Biochemist: The target is the probable cation efflux system protein CusF from Bordetella petrii: MSQSSNSDSTAQSAEGTGAIDALDTQSGTVKLSHGPIKSLNWPAMTMSFPVAEKKLLQGLKVGDKVKFSLRNGSSSPVITKITPTQ

With both chains numbered sequentially, the starting nanobody is: EVQLVESGGGLVQTGGSLRLSCTASGSDADLKDMGWYRQVPGTQYELVAGIFNYVTTMYEDSVKGRFTISRDNAKNTLYLQMNSLKPEDTGMYYCAGRRPGNLPLSWGQGTQVTVSS

A model of the two together, with the target as the first chain:
């Protein structure tokens, strides 16, 4: 049978929005000032994230507003998708 | 569930040092990732320093060389040694962490750090 809610305490992935504060295409990281992600109990905050593939950063620049996806990684949360929203 | 309690904040002059502590307790106190976050009034929270996957350290660029994060797994305690403090380091400092295989963060209540010129 179906179950409706298993998202509260064990989330493995999420989506968010934010603005790019810094890019390091050589190391494959992006610093984001992102809005709250309530399902993760994350407030609006500025944090650097590794990306799953460096090519995800191609065409992005500081100041871009973006939508992004995260998943749990072996070390830290990892961006798996990041695209401009404007 | 996990409870995080910070201590060690205070008022210090520019150039001074403080050591923050954060003790985890409760049935789910095995935290894979732990970090110190700060909020300067009127700004967003920012990750100051973190230990990910129990061992991998990360520092915000402006604190590299001045702050050292460490953890004592036997005491379930995270530390932040803050040296060469500047007025720009003033803010509320929060400990946060998460369990293995999980993205959500658990947060402490915060401890105030004030650096006077």
């Amino acid at each position: 049978m179906s179950q409706s809610s298993n998202s509260d305490s064990t989330a493995q992935s999420a989506e968010g929005t934010g603005a790019i504060d810094a890019l390091d295409t050589q190391s494959g990281t992006v610093k984001l000032s992102h809005g709250p992600i309530k399902s993760l109990n994350w407030p609006a905050m500025t944090m650097s994230f590794p990306v799953a593939e460096k090519k995800l950063l191609q065409g992005l620049k500081v100041g871009d507003k973006v939508k992004f996806s995260l998943r749990n990684g072996s070390s830290s949360p990892v961006i798996t998708k990041i695209t401009p929203t404007q | 569930e996990v409870q995080l309690v910070e201590s060690g904040g205070g008022l210090v002059q520019t150039g001074g040092s403080l050591r923050l502590s954060c003790t985890a307790s409760g049935s789910d106190a095995d935290l894979k990732d732990m970090g110190w976050y700060r909020q300067v009034p009127g700004t967003q929270y920012e990750l100051v320093a973190g230990i990910f996957n129990y061992v991998t350290t990360m520092y915000e660029d402006s604190v590299k060389g001045r702050f050292t994060i460490s953890r004592d797994n036997a005491k379930n305690t995270l530390y932040l040694q803050m040296n060469s403090l500047k007025p720009e380091d003033t803010g509320m400092y929060y400990c946060a962490g998460r369990r293995p295989g999980n993205l959500p963060l658990s947060w402490g209540q915060g401890t105030q750090v004030t650096v006077s010129s």

Structural biologist: All structures and outcomes here come from computed predictions, not measurements.

Biochemist: Is the nanobody's Gly101→Tyr/Leu103→Phe variant worse at binding than the starting template?

Structural biologist: No, it is predicted to be equivalent, so the template stays. In CDR3, Tyr101 keeps glycine's backbone hydrogen bond to target Gln12. Phe103 occupies leucine's site around target Leu40 and Pro77, adding Leu70 but losing hydrogen bonds to Ala11 and Trp42. Gains and losses may cancel.

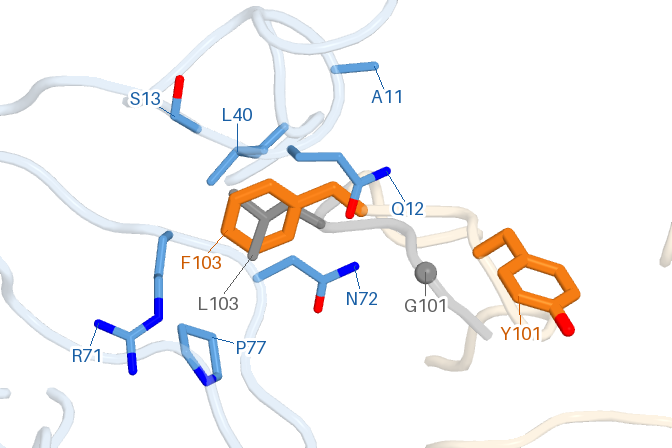
Gly101→Tyr/Leu103→Phe, with old side chains gray, new ones orange, and target residues, including Gln12, Leu40 and Pro77, blue. These views use one predicted model apiece and draw its polar contacts as dashes; some don't hold up in repeat predictions, and the text doesn't count them.

Biochemist: If we introduce Asp33→Arg, should we expect improvement?

Structural biologist: No, expect a decline. Asp33 in CDR1 only grazes target Ser75. Arginine hydrogen-bonds to the target's Ser74 backbone, but binder Lys32 and Asn53 lose their contacts with Ser75.

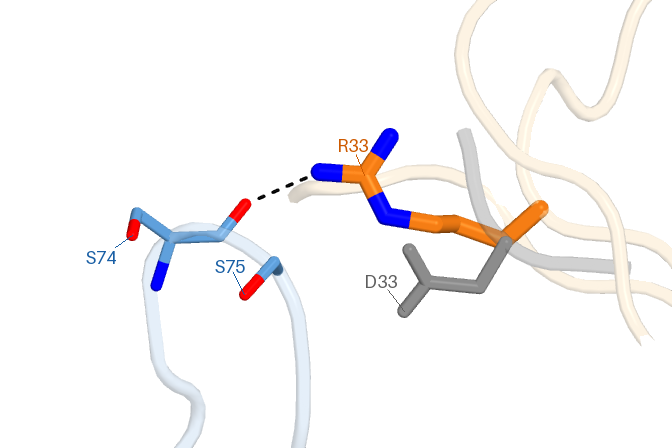
Asp33→Arg with target Ser74 and Ser75.

Biochemist: Will the target be bound less tightly after Asp33→Asn?

Structural biologist: Yes, less tightly, by prediction. Asparagine hydrogen-bonds to the target's Ser75 backbone, while binder Lys32 loses that bond. Since even this similarly sized residue does worse, aspartate's carboxylate may help organise CDR1.

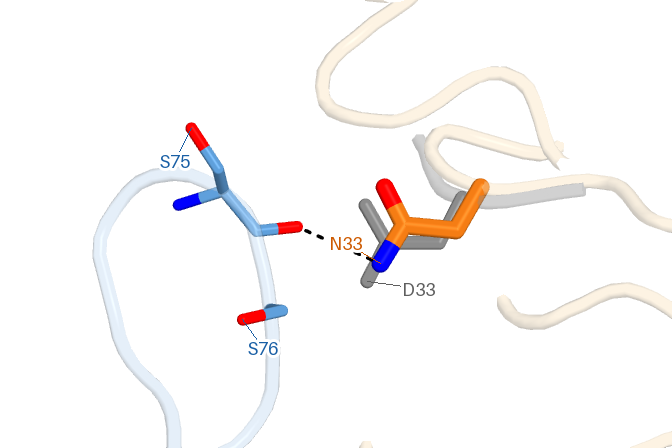
Asp33→Asn with target Ser75 and Ser76.

Biochemist: Is the effect of Arg98→Ser on affinity positive, negative, or null?

Structural biologist: Null, as modelled. Arg98 in CDR3 rests against target Pro77, whereas the short serine makes no lasting contact. That packing appears dispensable, though the template keeps arginine.

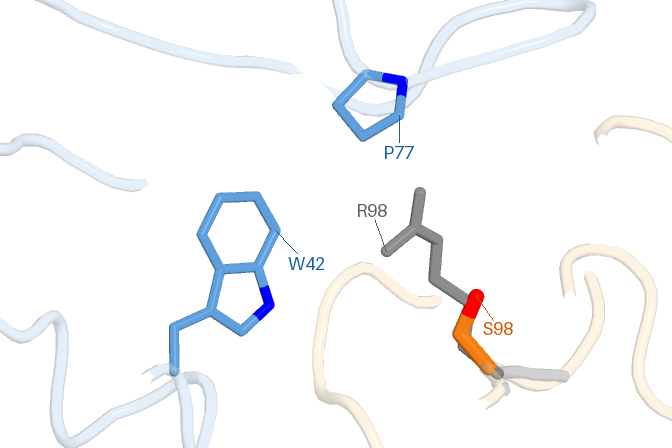
Arg98→Ser with target Trp42 and Pro77.

Biochemist: Is binding worse or better with Leu103→Phe/Leu105→Lys?

Structural biologist: Much worse in the prediction, with no reliable binding arrangement. In the template's CDR3, Leu105 lies against target Trp42, its backbone hydrogen-bonding to Leu40 and Asn41. Phe103 is tolerated in the first variant, so I suspect the charge at 105, although this pair doesn't isolate it.

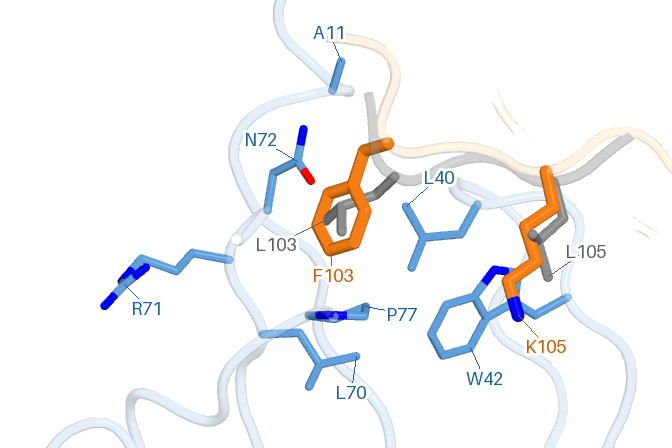
Leu103→Phe/Leu105→Lys with target residues including Leu40, Trp42 and Pro77.

Biochemist: Characterise the effect of Asn53→Ala/Arg98→His.

Structural biologist: Unfavourable: predicted binding suffers. Asn53 in CDR2 touches target Ser74 and Ser75, while alanine reaches only Ser75. His98 merely brushes target Asn72 and Pro77. Both positions lose packing, and either could be responsible.

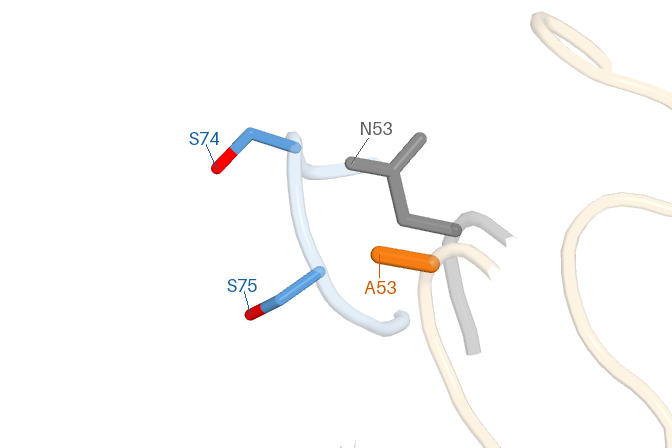
Asn53→Ala with target Ser74 and Ser75.

Biochemist: Is the Phe52→Thr/Asn102→Gln variant worse at binding than the template?

Structural biologist: No, it is computed to be equivalent, and isn't kept. Phe52 in CDR2 leans on target Met47 and Ser76, while threonine just skims Ser75. Position 102 in CDR3 hardly engages the target either way. The ring seems inessential, at least in this pairing.

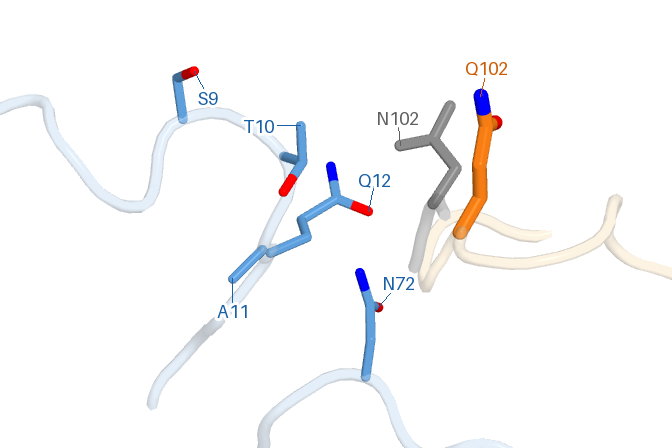
Asn102→Gln with target residues including Ala11, Gln12 and Asn72.

Biochemist: Should we expect Arg98→Val to improve the binder?

Structural biologist: No, expect a decline. Arginine contacts target Pro77, but the valine variant cannot be placed with confidence, so contacts offer no explanation. Because serine is tolerated, valine's branched shape may disturb the base of CDR3.

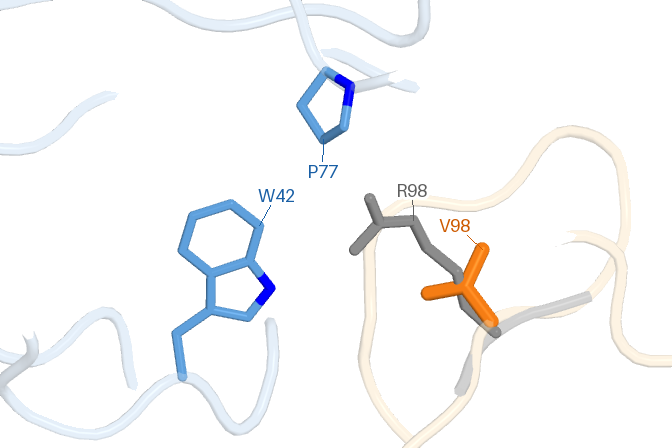
Arg98→Val with target Trp42 and Pro77.

Biochemist: Will the target be held less tightly after Asp33→Glu/Gly101→Arg?

Structural biologist: Yes, weaker binding is predicted. The nanobody shifts, Glu33 only grazes target Asn72, and Arg101 loses glycine's hydrogen bond to target Gln12. Bonds to the target backbone at Ala11, Ala44 and Ser75 also go, perhaps outweighing new CDR2 contacts. Neither substitution can be singled out.

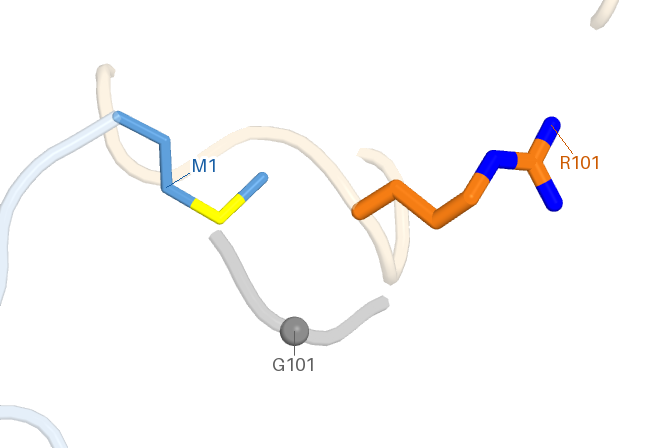
Gly101→Arg with target Met1, the old binder overlaid on the new pose.

Biochemist: Is the effect of Leu105→Arg positive, negative, or null?

Structural biologist: Strongly negative for predicted affinity. Leucine sits against target Trp42, but with arginine no dependable complex emerges. This isolates position 105 and suggests that a long, positively charged side chain suits that hydrophobic surface poorly.

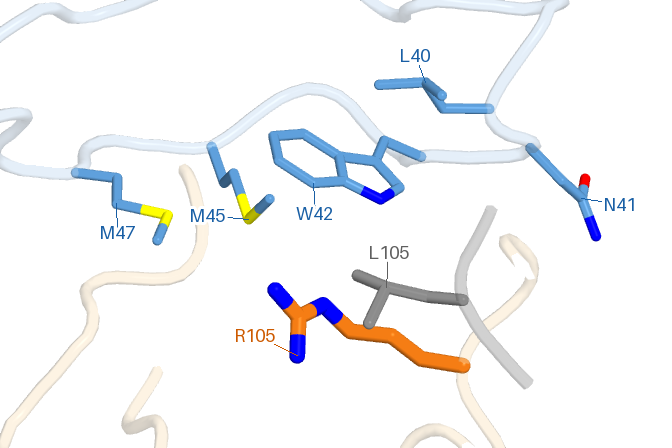
Leu105→Arg with target residues including Leu40, Asn41 and Trp42.

Biochemist: Is binding worse or better with Phe52→Tyr/Asn102→Ser?

Structural biologist: Better, by prediction, and this becomes the template. Tyr52 keeps the contact with target Ser76 and trades Met47 for Ser75, while Ser102 scarcely reaches target Asn72. A hydroxyl-bearing ring may suit this serine-rich loop, but the credit belongs to the pair.

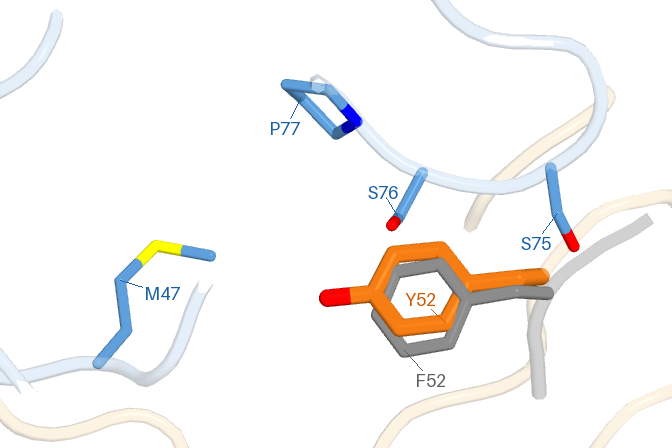
Phe52→Tyr with target Met47, Ser75, Ser76 and Pro77.

Biochemist: Characterise the effect of Asp28→Leu/Lys32→Asn.

Structural biologist: Very unfavourable: modelled binding suffers greatly. In this template, Lys32 in CDR1 hydrogen-bonds to the target backbone at Ser74 and Ser75. Asparagine loses both bonds, plausibly for lack of reach. Position 28 has no stable target contact either way, though leucine could alter the loop.

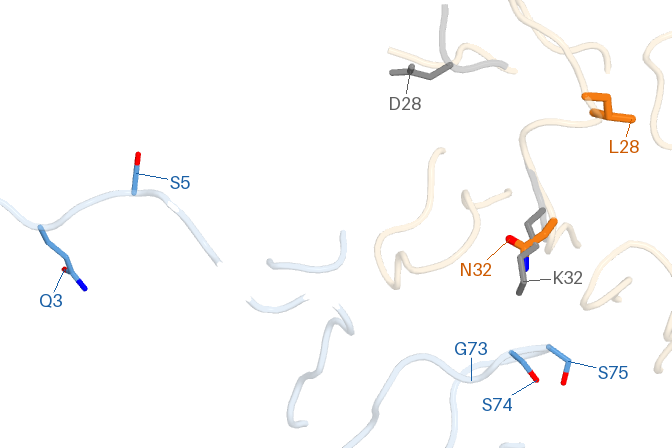
Asp28→Leu/Lys32→Asn with target residues including Gly73, Ser74 and Ser75.

Biochemist: Is the Met58→Lys variant a worse binder than the template?

Structural biologist: No, it is expected to be equivalent, so methionine stays. Neither residue at this CDR2 position consistently meets the target, which probably explains why the added charge matters little.

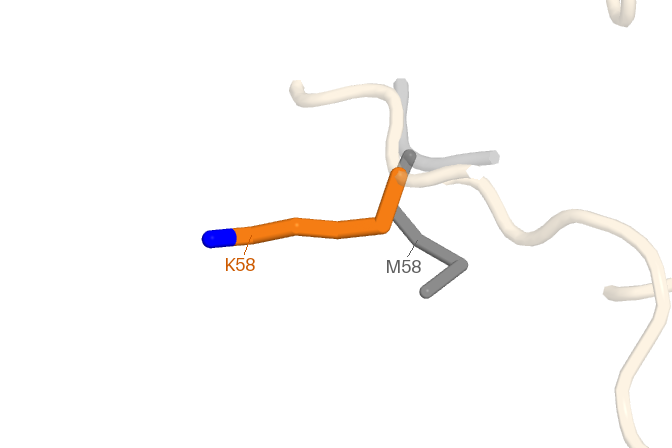
Met58→Lys, with no target residue near enough to draw.

Biochemist: If we introduce Pro104→Arg, should we expect improvement?

Structural biologist: Yes, improvement is expected, and this becomes the template. Pro104 in CDR3 touches target Gln12 and Leu40. Arginine keeps Leu40, trades Gln12 for Asn41, and hydrogen-bonds to the Ser39 backbone. A long, positive hydrogen-bond donor may suit the carbonyls at the end of this target helix. Binder Leu103 also regains a backbone bond with target Ala11 that the previous template lacks.

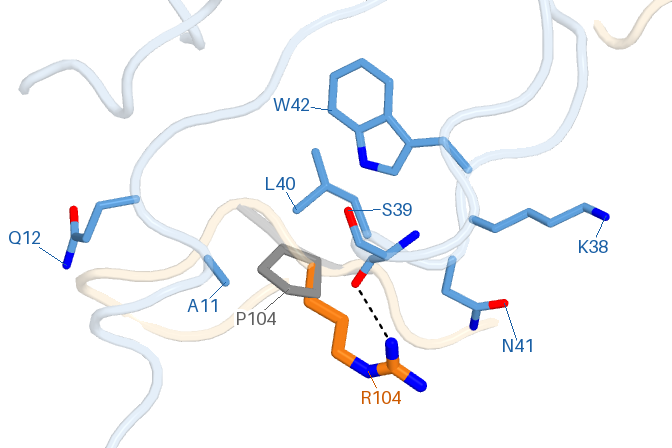
Pro104→Arg with target residues including Ser39, Leu40 and Asn41.

Biochemist: On this template, will the target be bound less tightly after Arg98→Ser?

Structural biologist: No, about equally tightly, as computed, so arginine stays. Serine again gives up target Pro77, which binder Tyr52 now contacts, possibly compensating.

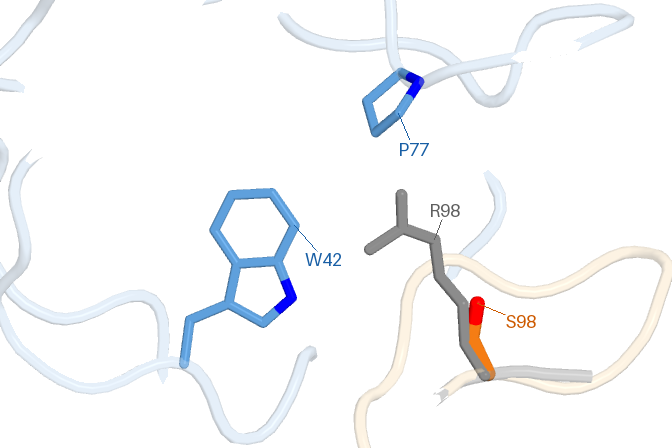
Arg98→Ser with target Trp42 and Pro77.

Biochemist: Is the effect of Leu103→Ile/Leu105→Asp on affinity positive, negative, or null?

Structural biologist: Negative, by prediction. Ile103 loses leucine's packing against target Ser13, Arg71 and Pro77, and its backbone bonds to Ala11 and Trp42. Asp105 keeps its position's contacts and adds a hydrogen bond to target Trp42, but binder Glu60 loses its salt bridge with target Lys31. A poorer fit at 103 or the charge at 105 could be responsible.

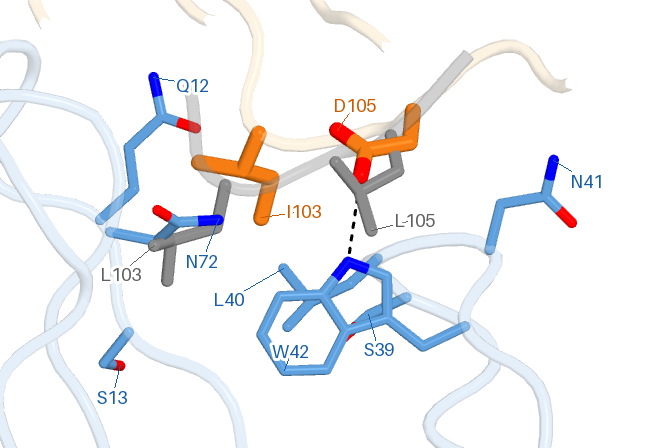
Leu103→Ile/Leu105→Asp with target residues including Ser13, Leu40 and Trp42.

Biochemist: Which design is best overall?

Structural biologist: The Phe52→Tyr/Asn102→Ser/Pro104→Arg variant, with a confidently modelled interface and far better predicted binding than the start: EVQLVESGGGLVQTGGSLRLSCTASGSDADLKDMGWYRQVPGTQYELVAGIYNYVTTMYEDSVKGRFTISRDNAKNTLYLQMNSLKPEDTGMYYCAGRRPGSLRLSWGQGTQVTVSS

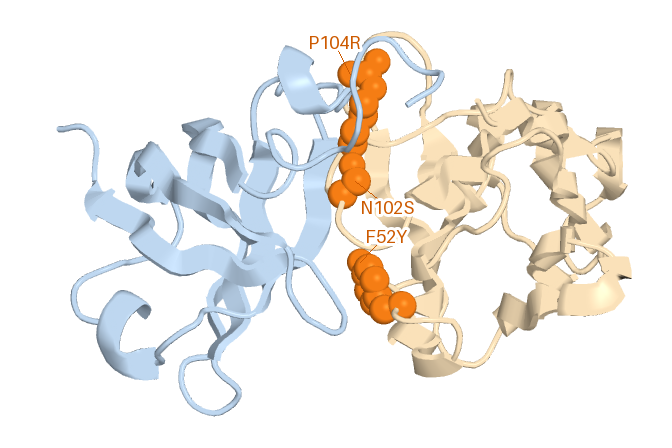
The final complex, with the target pale blue, the binder pale orange and the substituted side chains as orange spheres.

Biochemist: What does this target want from a binder?

Structural biologist: The predictions favour a CDR3 that combines backbone hydrogen bonds with close packing: leucine at 103 against target Leu40 and Pro77, arginine at 104 reaching target Ser39, and leucine at 105 against target Trp42. Along the target's Ser74 to Ser76 loop, they favour the binder's long Lys32, its neighbour Asp33, and aromatic Tyr52 paired with small Ser102.

The framework also carries much of the interface, though no variant tests it. Binder Tyr37, Tyr45, Leu47 and Trp107 cover target Pro43, Met45 and Met47. Binder Gln44 hydrogen-bonds to target His34 and Thr46, and binder Glu60 pairs with target Lys31.

The predictions argue most strongly against positive charge at 105 and against Asp28→Leu/Lys32→Asn. They also disfavour the tested replacements of Asp33, valine at 98, Asn53→Ala/Arg98→His and Leu103→Ile/Leu105→Asp. Several of those add a hydrogen bond yet fare worse, so weigh each new contact against what is lost.